# Nanobody design against integration host factor subunit alpha

The target was integration host factor subunit alpha: MELTVESLDSPALTKAQLADLLFDEIGLNKRESKEMVDAFFELISQSLVTGEDVKLSGFGNFQIRTKAPRPGRNPRTGEAIPIEARRVVTFHASSKLKEQIQEGTTGSAS

Starting nanobody (numbered sequentially along the chain): QVQLVESGGALVQPGGSLRLSCAASGFTSGIYMDSWYRQAPGKEREWVAAILNTGGSTSYEDSVKGRFTISRDDARNTVYLQMNSLKPEDTAVYYCARLLISGNRLSLYWGQGTQVTVSS

Co-folded model of the target and the binder:
Amino acid sequence: MELTVESLDSPALTKAQLADLLFDEIGLNKRESKEMVDAFFELISQSLVTGEDVKLSGFGNFQIRTKAPRPGRNPRTGEAIPIEARRVVTFHASSKLKEQIQEGTTGSAS
Amino acid sequence: QVQLVESGGALVQPGGSLRLSCAASGFTSGIYMDSWYRQAPGKEREWVAAILNTGGSTSYEDSVKGRFTISRDDARNTVYLQMNSLKPEDTAVYYCARLLISGNRLSLYWGQGTQVTVSS
């Protein structure tokens, strides 16, 4: 059973709308559909929180990077205020997704 | 061509343990969320546990947390459900399901199920 999102008329796809789509199209009941969507994103979140990248072949990569601490200063006072190390996540779309995005916009952009 | 086959269901006593297996074959490489569901007679099918094939993240339904453990063996293309401290209410047919994520498409595949009976 395959599912597409082309039938949605919403300005943005939400987790709730994705669950509704699974309920309608894939044969899960409403509770199961919500649980499946929640579980999927919870699993991704857990991996990122532990510092592991999430590679979704054919879609893209979520990458965890650690930004090193560096010197900084208050531009108004000149006082040294170091910038602390932090962890950030970036997303990089796959070549396949980038190609699909280009193919999908030809009729809509005009 | 694609197939999920569960095994390991049995009759066990309350408090006992059992490990279910779900052997996957015919799938191409990709992103999978593998899940166990169960269905008791006369009841709706309910989700039990899930695991993503990247990383080690797992998720469980509240009534099985601390008793059940989902895991995977990539070399054997097999997902497991270790069930401990079994209770009569765990009696059900257990199904594995694989959600295949490929580009903008989702495909859900089911196994045939394996019977677990917890009875004194």

All structures and binding effects described here were computed, and none was measured.

## The three CDR loops

The first design, with Gly56Ile in CDR2, was neither a better nor a poorer predicted binder than the starting nanobody, which remained the parent sequence. Isoleucine put a branched hydrophobic side chain where there had been none, but neither version could be placed reliably on the target.

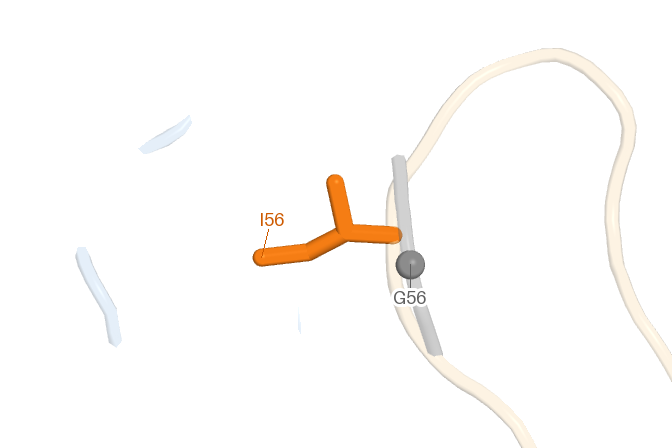
Gly56Ile is shown with no target residue near enough to draw; close-ups have the old side chain in gray, the new one in orange and target residues in blue. Throughout, dashed lines are the polar contacts of just the one model drawn; only those that persist from model to model count as bonds in the text.

Ile31Phe/Ser57Phe, in CDR1 and CDR2, gave a comparable predicted binder and was not kept. Aromatic rings offer broad surfaces for burial, yet the binding mode stayed uncertain, leaving no dependable contacts to interpret.

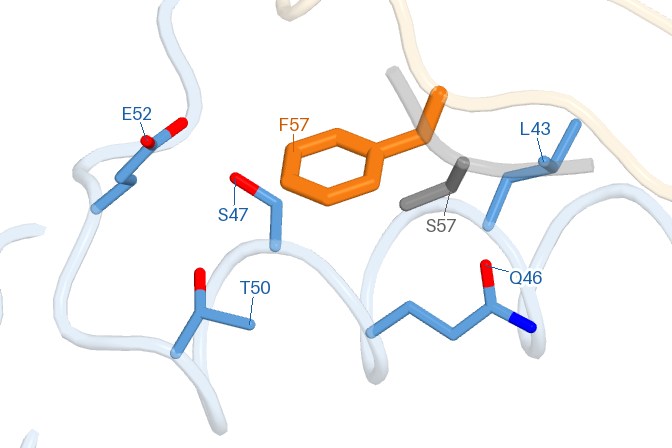
Ser57Phe is shown with target Leu43, Gln46, Ser47, Thr50 and Glu52.

The design combining CDR2 and CDR3 changes as Gly56Ile/Leu99Trp was probably a poorer predicted binder, and the parent sequence stood. Both changes added hydrophobic bulk, but with the complex still undefined, contacts could not explain the result.

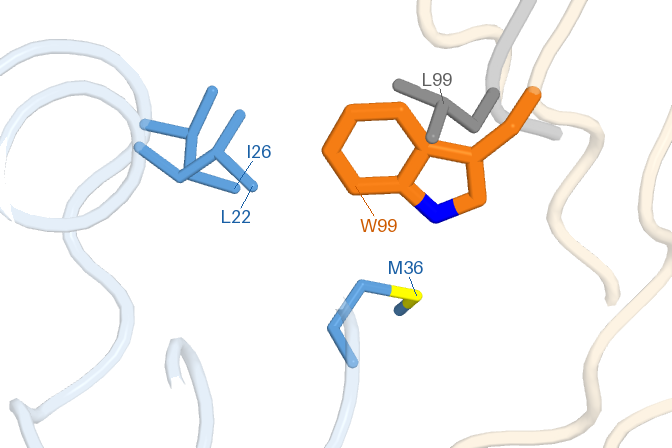
Leu99Trp is shown with target Leu22, Ile26 and Met36.

With Ile101Phe/Arg105Pro, both in CDR3, the nanobody was about as good a predicted binder as before, and the pair was set aside. Adding a ring while exchanging a flexible, positively charged residue for proline did not settle its position on the target.

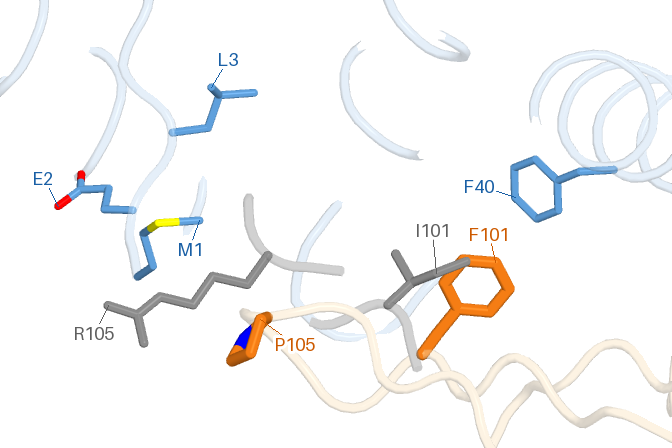
Ile101Phe/Arg105Pro is shown with target Met1, Glu2, Leu3 and Phe40.

Leu99Trp/Arg105Pro, also within CDR3, produced a better predicted binder and became the parent sequence. A defined complex emerged for the first time, with binder Trp99 lying against Leu22, Met36 and Phe40 on the target's helices, a nonpolar patch suited to a broad indole ring. Binder Pro105 made no consistent contact, so any contribution may have come from stiffening the loop or removing a charge. Each change had already appeared with another partner without benefit, and neither could be credited alone.

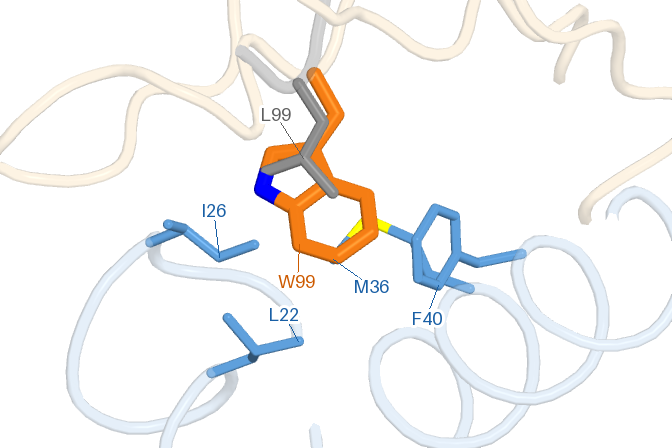
Leu99Trp is shown with target Leu22, Ile26, Met36 and Phe40.

## The target's helical face and adjoining strand

Met33Val/Leu108Phe, in CDR1 and CDR3, made the nanobody a poorer predicted binder and was discarded. In the parent sequence, Met33 reached across target Met36, Ala39, Phe40 and Leu43, while binder Leu108 met the target loop residues Ile26 and Leu28. After the changes, the complex was no longer well defined. Short, branched valine may have lacked methionine's reach along the helix, although the two changes were not separated.

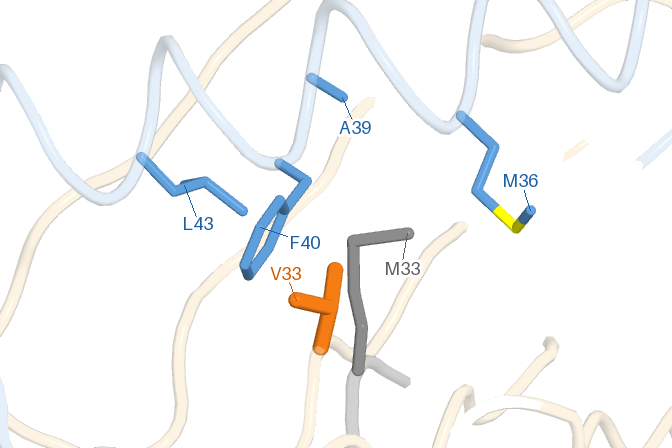
Met33Val is shown with target Met36, Ala39, Phe40 and Leu43.

Applied to the current parent sequence, Gly56Ile yielded a similar predicted binder and was not retained. Glycine had made no consistent contact, whereas isoleucine rested against target Ser47 and Val54. Elsewhere, binder Ser59 gained a hydrogen bond to target Glu42, and binder Leu106 met target Leu22. However, binder Ser57 lost its packing with target Gln46 and Ser47, as did binder Ile31 with target Ser57, so gains and losses may have cancelled.

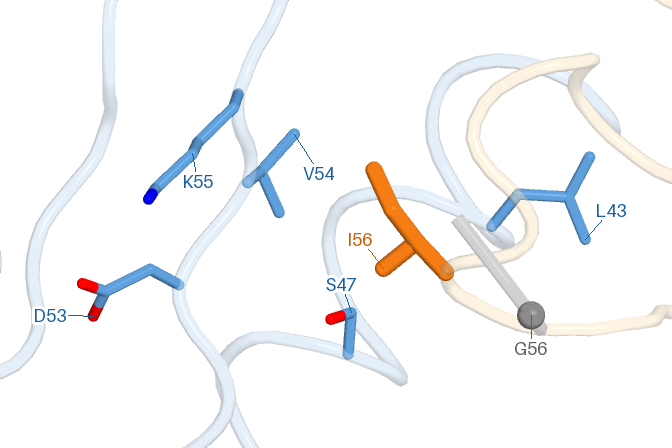
Gly56Ile is shown with target Leu43, Ser47, Asp53, Val54 and Lys55, the old binder superimposed on the new pose.

Leu52Met/Trp99Phe, in CDR2 and CDR3, was an essentially equivalent predicted binder, leaving the parent sequence in place. Methionine covered target Phe40 and Leu43 just as leucine had. The smaller ring at binder position 99 kept target Met36 but traded Leu22 and Phe40 for Ile26, and binder Ser59 again formed a hydrogen bond to target Glu42. This nonpolar surface appeared to tolerate changes that preserved aliphatic character at one position and aromatic character at the other.

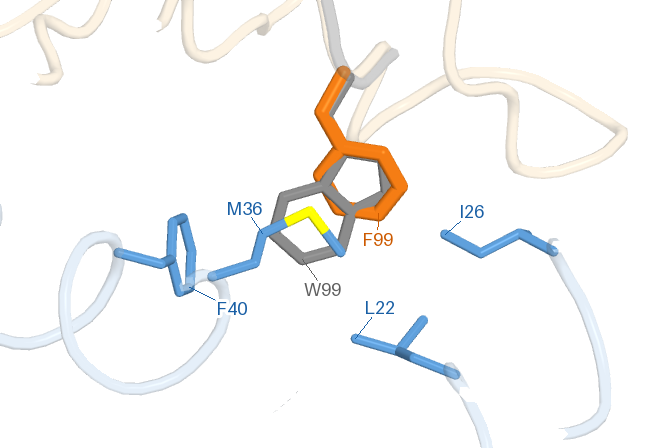
Trp99Phe is shown with target Leu22, Ile26, Met36 and Phe40.

The next design, Thr54Glu/Leu108Tyr, was about level with the parent sequence as a predicted binder and was not adopted. In CDR2, Thr54 had only grazed target Lys55 and Leu56; glutamate lay against target Leu56 and Ser57 and hydrogen-bonded to that serine's backbone and side chain. In CDR3, tyrosine kept leucine's contacts with target Ile26 and Leu28 and added Met36. Other contacts shifted both ways, with binder Ile31 and Ser57 losing packing. Those losses, or the cost of stripping water from glutamate, may have offset the new bonds.

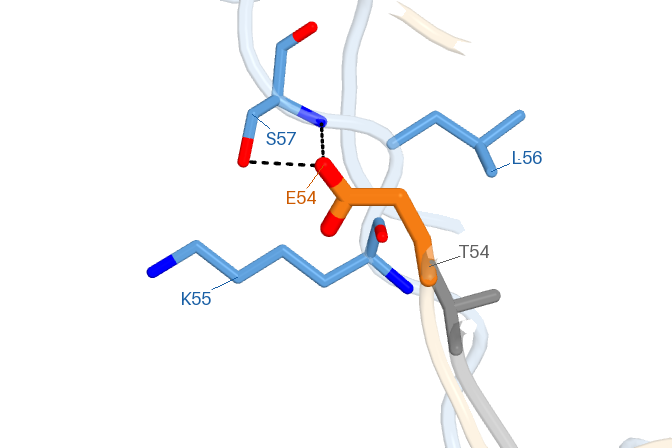
Thr54Glu is shown with target Lys55, Leu56 and Ser57.

On its own, the CDR3 change Ile101Phe gave a poorer predicted binder and was dropped. Isoleucine had sat against target Phe40, and with phenylalanine the nanobody could no longer be placed reliably. The larger, flatter side chain may have been hard to accommodate in this particular sequence background.

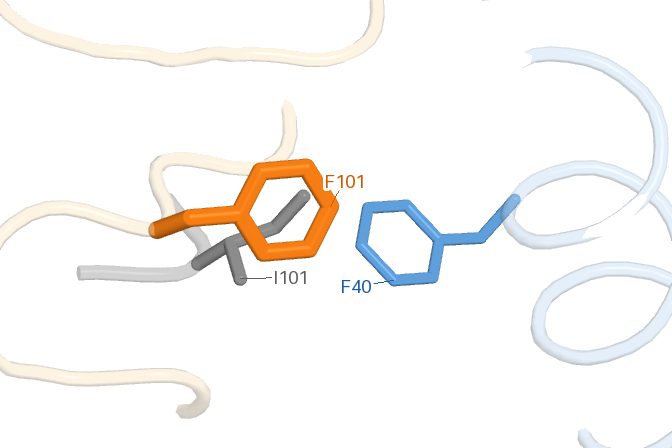
Ile101Phe is shown with target Phe40.

Changing CDR2 by Thr54Leu/Ser57Gly resulted in a poorer predicted binder, so the parent sequence was kept. Binder Thr54 had made only marginal contact, but binder Ser57 had hydrogen-bonded to the backbone of target Leu43 and nestled against Leu43, Gln46 and Ser47. The new design had no dependable binding mode. Removing the serine hydroxyl without a replacement contact on that helix was a plausible cause, though it was not tested alone.

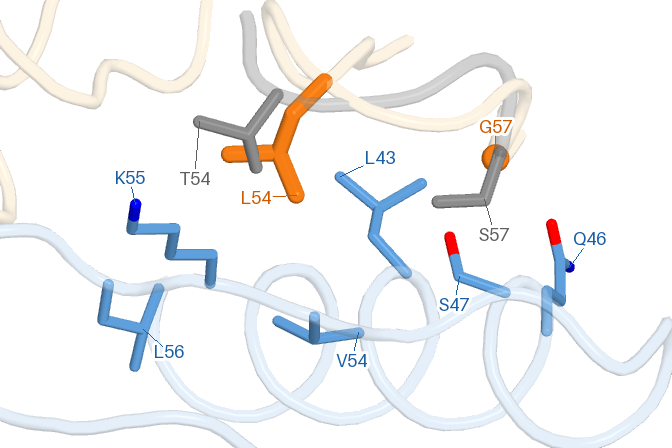
Thr54Leu/Ser57Gly is shown with target Leu43, Gln46, Ser47, Val54, Lys55 and Leu56.

## Around target Lys55, Leu56 and Ser57

Ile31Asp in CDR1 made a better predicted binder and was carried forward. Isoleucine had contacted target Leu56 and Ser57, where the strand gives way to a loop. Aspartate kept these contacts and added hydrogen bonds to the backbone and side chain of target Ser57. The gain belonged to this single change, probably because a carboxylate can accept hydrogen bonds from an amide and a hydroxyl that isoleucine cannot satisfy.

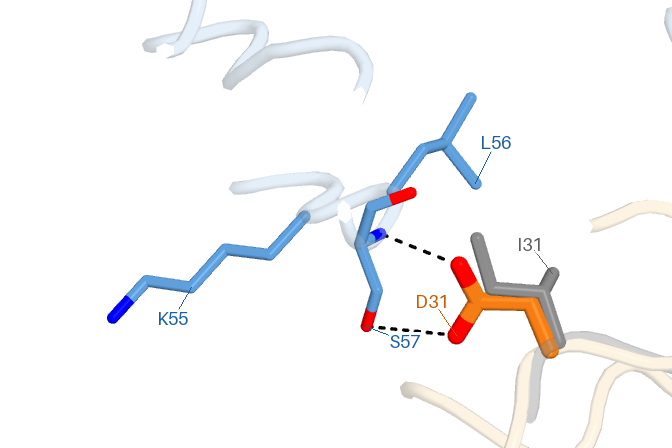
Ile31Asp is shown with target Lys55, Leu56 and Ser57.

With Asp31 in the parent sequence, Thr54Leu/Ser57Gly again gave a poorer predicted binder and was rejected. Leucine, like threonine, only skimmed the target, while glycine gave up serine's hydrogen bond to the target Leu43 backbone and its close fit against Leu43 and Ser47. Binder Asp31 also lost its packing. In the framework, Tyr37 and Trp47 gained contacts, and Glu44 exchanged a salt bridge with target Arg31 for a hydrogen bond to target Asn29. The nanobody may have shifted as CDR2 loosened.

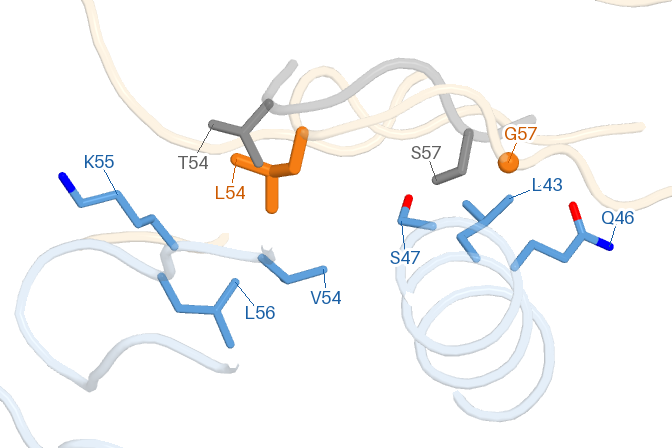
Thr54Leu/Ser57Gly is shown among target Leu43, Gln46, Ser47, Val54, Lys55 and Leu56.

The CDR3 design Ile101Tyr/Pro105Val was a far poorer predicted binder and went no further. Binder Ile101 had contacted target Phe40, and Pro105 had by now come to rest on target Met1; afterwards no reliable arrangement remained. A hydroxyl near a nonpolar surface, the loss of proline's backbone constraint, or both could have been responsible.

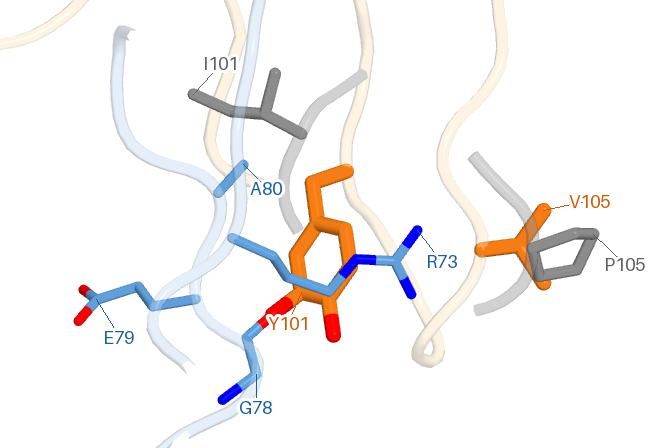
Ile101Tyr/Pro105Val is shown with target Arg73, Gly78, Glu79 and Ala80, the old binder superimposed on the new pose.

Asp31Ile/Asn104Asp, in CDR1 and CDR3, was a poorer predicted binder than the parent sequence and did not replace it. Isoleucine still touched target Leu56 and Ser57, but the hydrogen bonds to that serine disappeared. Binder Asn104 had brushed target Glu2, whereas the like-charged aspartate found no lasting partner. New contacts from binder Trp47 and Thr58 did not compensate. The result agreed with the isolated benefit of Asp31, although the CDR3 change may also have contributed.

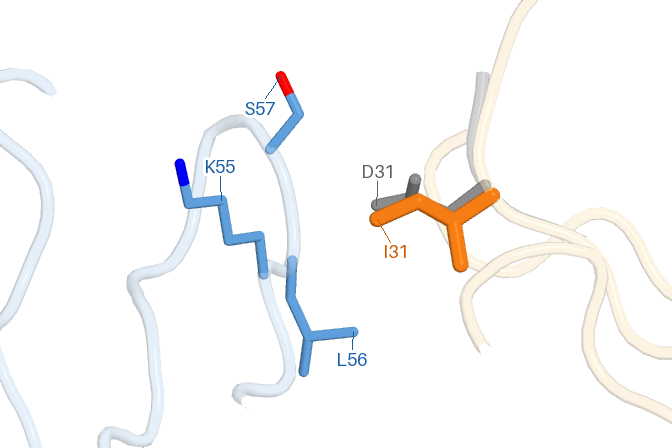
Asp31Ile is shown with target Lys55, Leu56 and Ser57.

## Around target Phe40 and Ser47

Thr54Leu/Ile101Phe, in CDR2 and CDR3, yielded a slightly better predicted binder, which became the parent sequence. Phenylalanine kept isoleucine's contact with target Phe40 and extended to target Leu56, spanning nonpolar side chains of the helix and strand. Binder Leu54 remained peripheral, as threonine had been. The backbone of binder Thr58 gained a hydrogen bond to target Gln46, while binder Asp31 lost some packing. Because Ile101Phe alone had been unfavorable earlier, its effect seemed to depend on context, possibly binder Asp31 or Leu54.

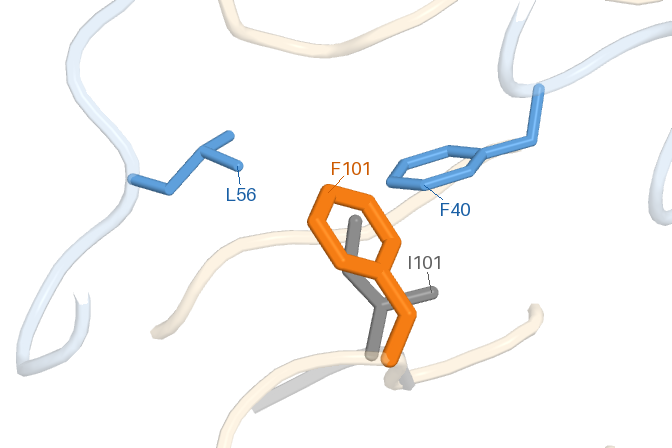
Ile101Phe is shown with target Phe40 and Leu56.

The adjacent CDR2 changes Gly56Ile/Ser57Gly made the nanobody a slightly better predicted binder and were both kept. Binder Ser57 had hydrogen-bonded to target Ser47 and the Leu43 backbone, and glycine only grazed that region. Binder position 56, previously without a consistent partner, now hydrogen-bonded through its backbone to target Ser47 and leaned on Thr50 and Glu52. Binder Leu54 also settled against target Leu56. Glycine's flexibility may have let the neighboring isoleucine take over at the helix end, which would explain why designs with only one of these changes had not gained.

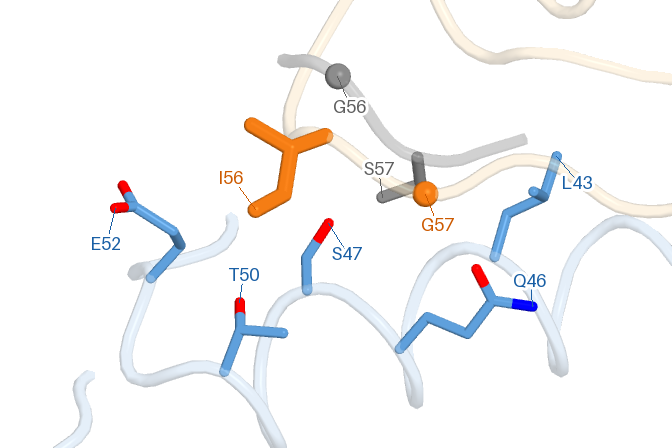
Gly56Ile/Ser57Gly is shown with target Leu43, Gln46, Ser47, Thr50 and Glu52.

Restoring two starting residues with Ile56Gly/Trp99Leu gave a far poorer predicted binder, and the parent sequence was retained. Glycine lost the hydrogen bond to target Ser47 and kept only a faint contact with Glu52. Where tryptophan had covered target Leu22, Ile26, Met36 and Phe40, leucine reached only Met36. Binder Asp31 also lost its bond to the side chain of target Ser57, and binder Met33 and Leu54 lost packing. Thinning both patches together probably outweighed the contacts gained elsewhere, but each change's share was unknown.

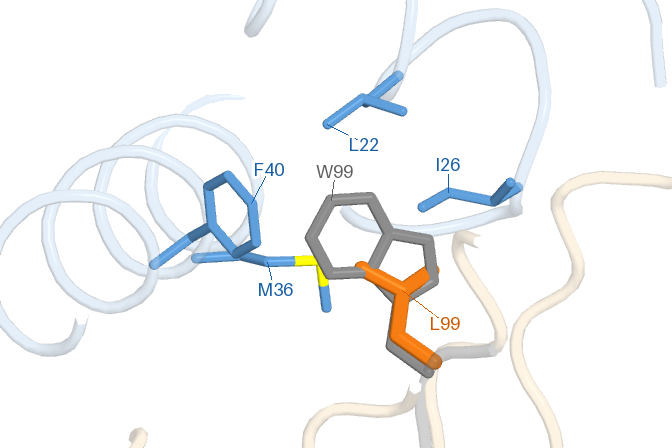
Trp99Leu is shown with target Leu22, Ile26, Met36 and Phe40.

## The whole interface

The best design carried Ile31Asp/Thr54Leu/Gly56Ile/Ser57Gly/Leu99Trp/Ile101Phe/Arg105Pro. It was a far better predicted binder than the starting nanobody, and its interface was modelled with moderate confidence.

Its sequence was: QVQLVESGGALVQPGGSLRLSCAASGFTSGDYMDSWYRQAPGKEREWVAAILNLGIGTSYEDSVKGRFTISRDDARNTVYLQMNSLKPEDTAVYYCARWLFSGNPLSLYWGQGTQVTVSS

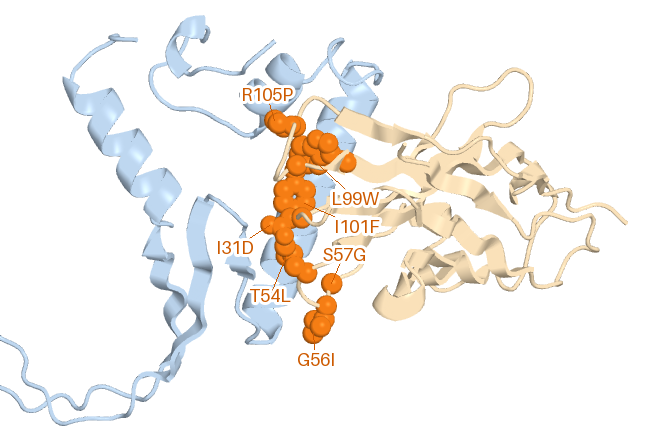
The final complex is shown with the target in pale blue, the binder in pale orange and the side chains that differ from the start as orange spheres.

The predictions favored hydrophobic cover of the target surface around Met36, Phe40 and Leu43. On the binder, this meant an aromatic ring at position 99, methionine at 33 and leucine or methionine at 52, with proline at 105 perhaps shaping CDR3. Binder Leu108 and Trp110 extended the cover to target Leu28, and binder Leu54 and Phe101 to target Leu56.

At the edges, they favored aspartate at binder position 31, hydrogen-bonded to target Ser57, and a CDR2 hold near target Ser47, supplied by binder Ser57 or, slightly better, by Ile56 with Gly57. Binder Thr58 and Ser59 hydrogen-bonded to target Gln46 and Glu42, and framework Glu44 and Arg45 formed salt bridges with target Arg31 and Glu32, although these positions were never varied.

The predictions disfavored designs with glycine at both binder positions 56 and 57, as well as Met33Val/Leu108Phe, Asp31Ile/Asn104Asp and, most strongly, Ile101Tyr/Pro105Val and Ile56Gly/Trp99Leu. Added bulk was not enough in itself, since phenylalanine at binder position 101 was favored only alongside Asp31 and Leu54.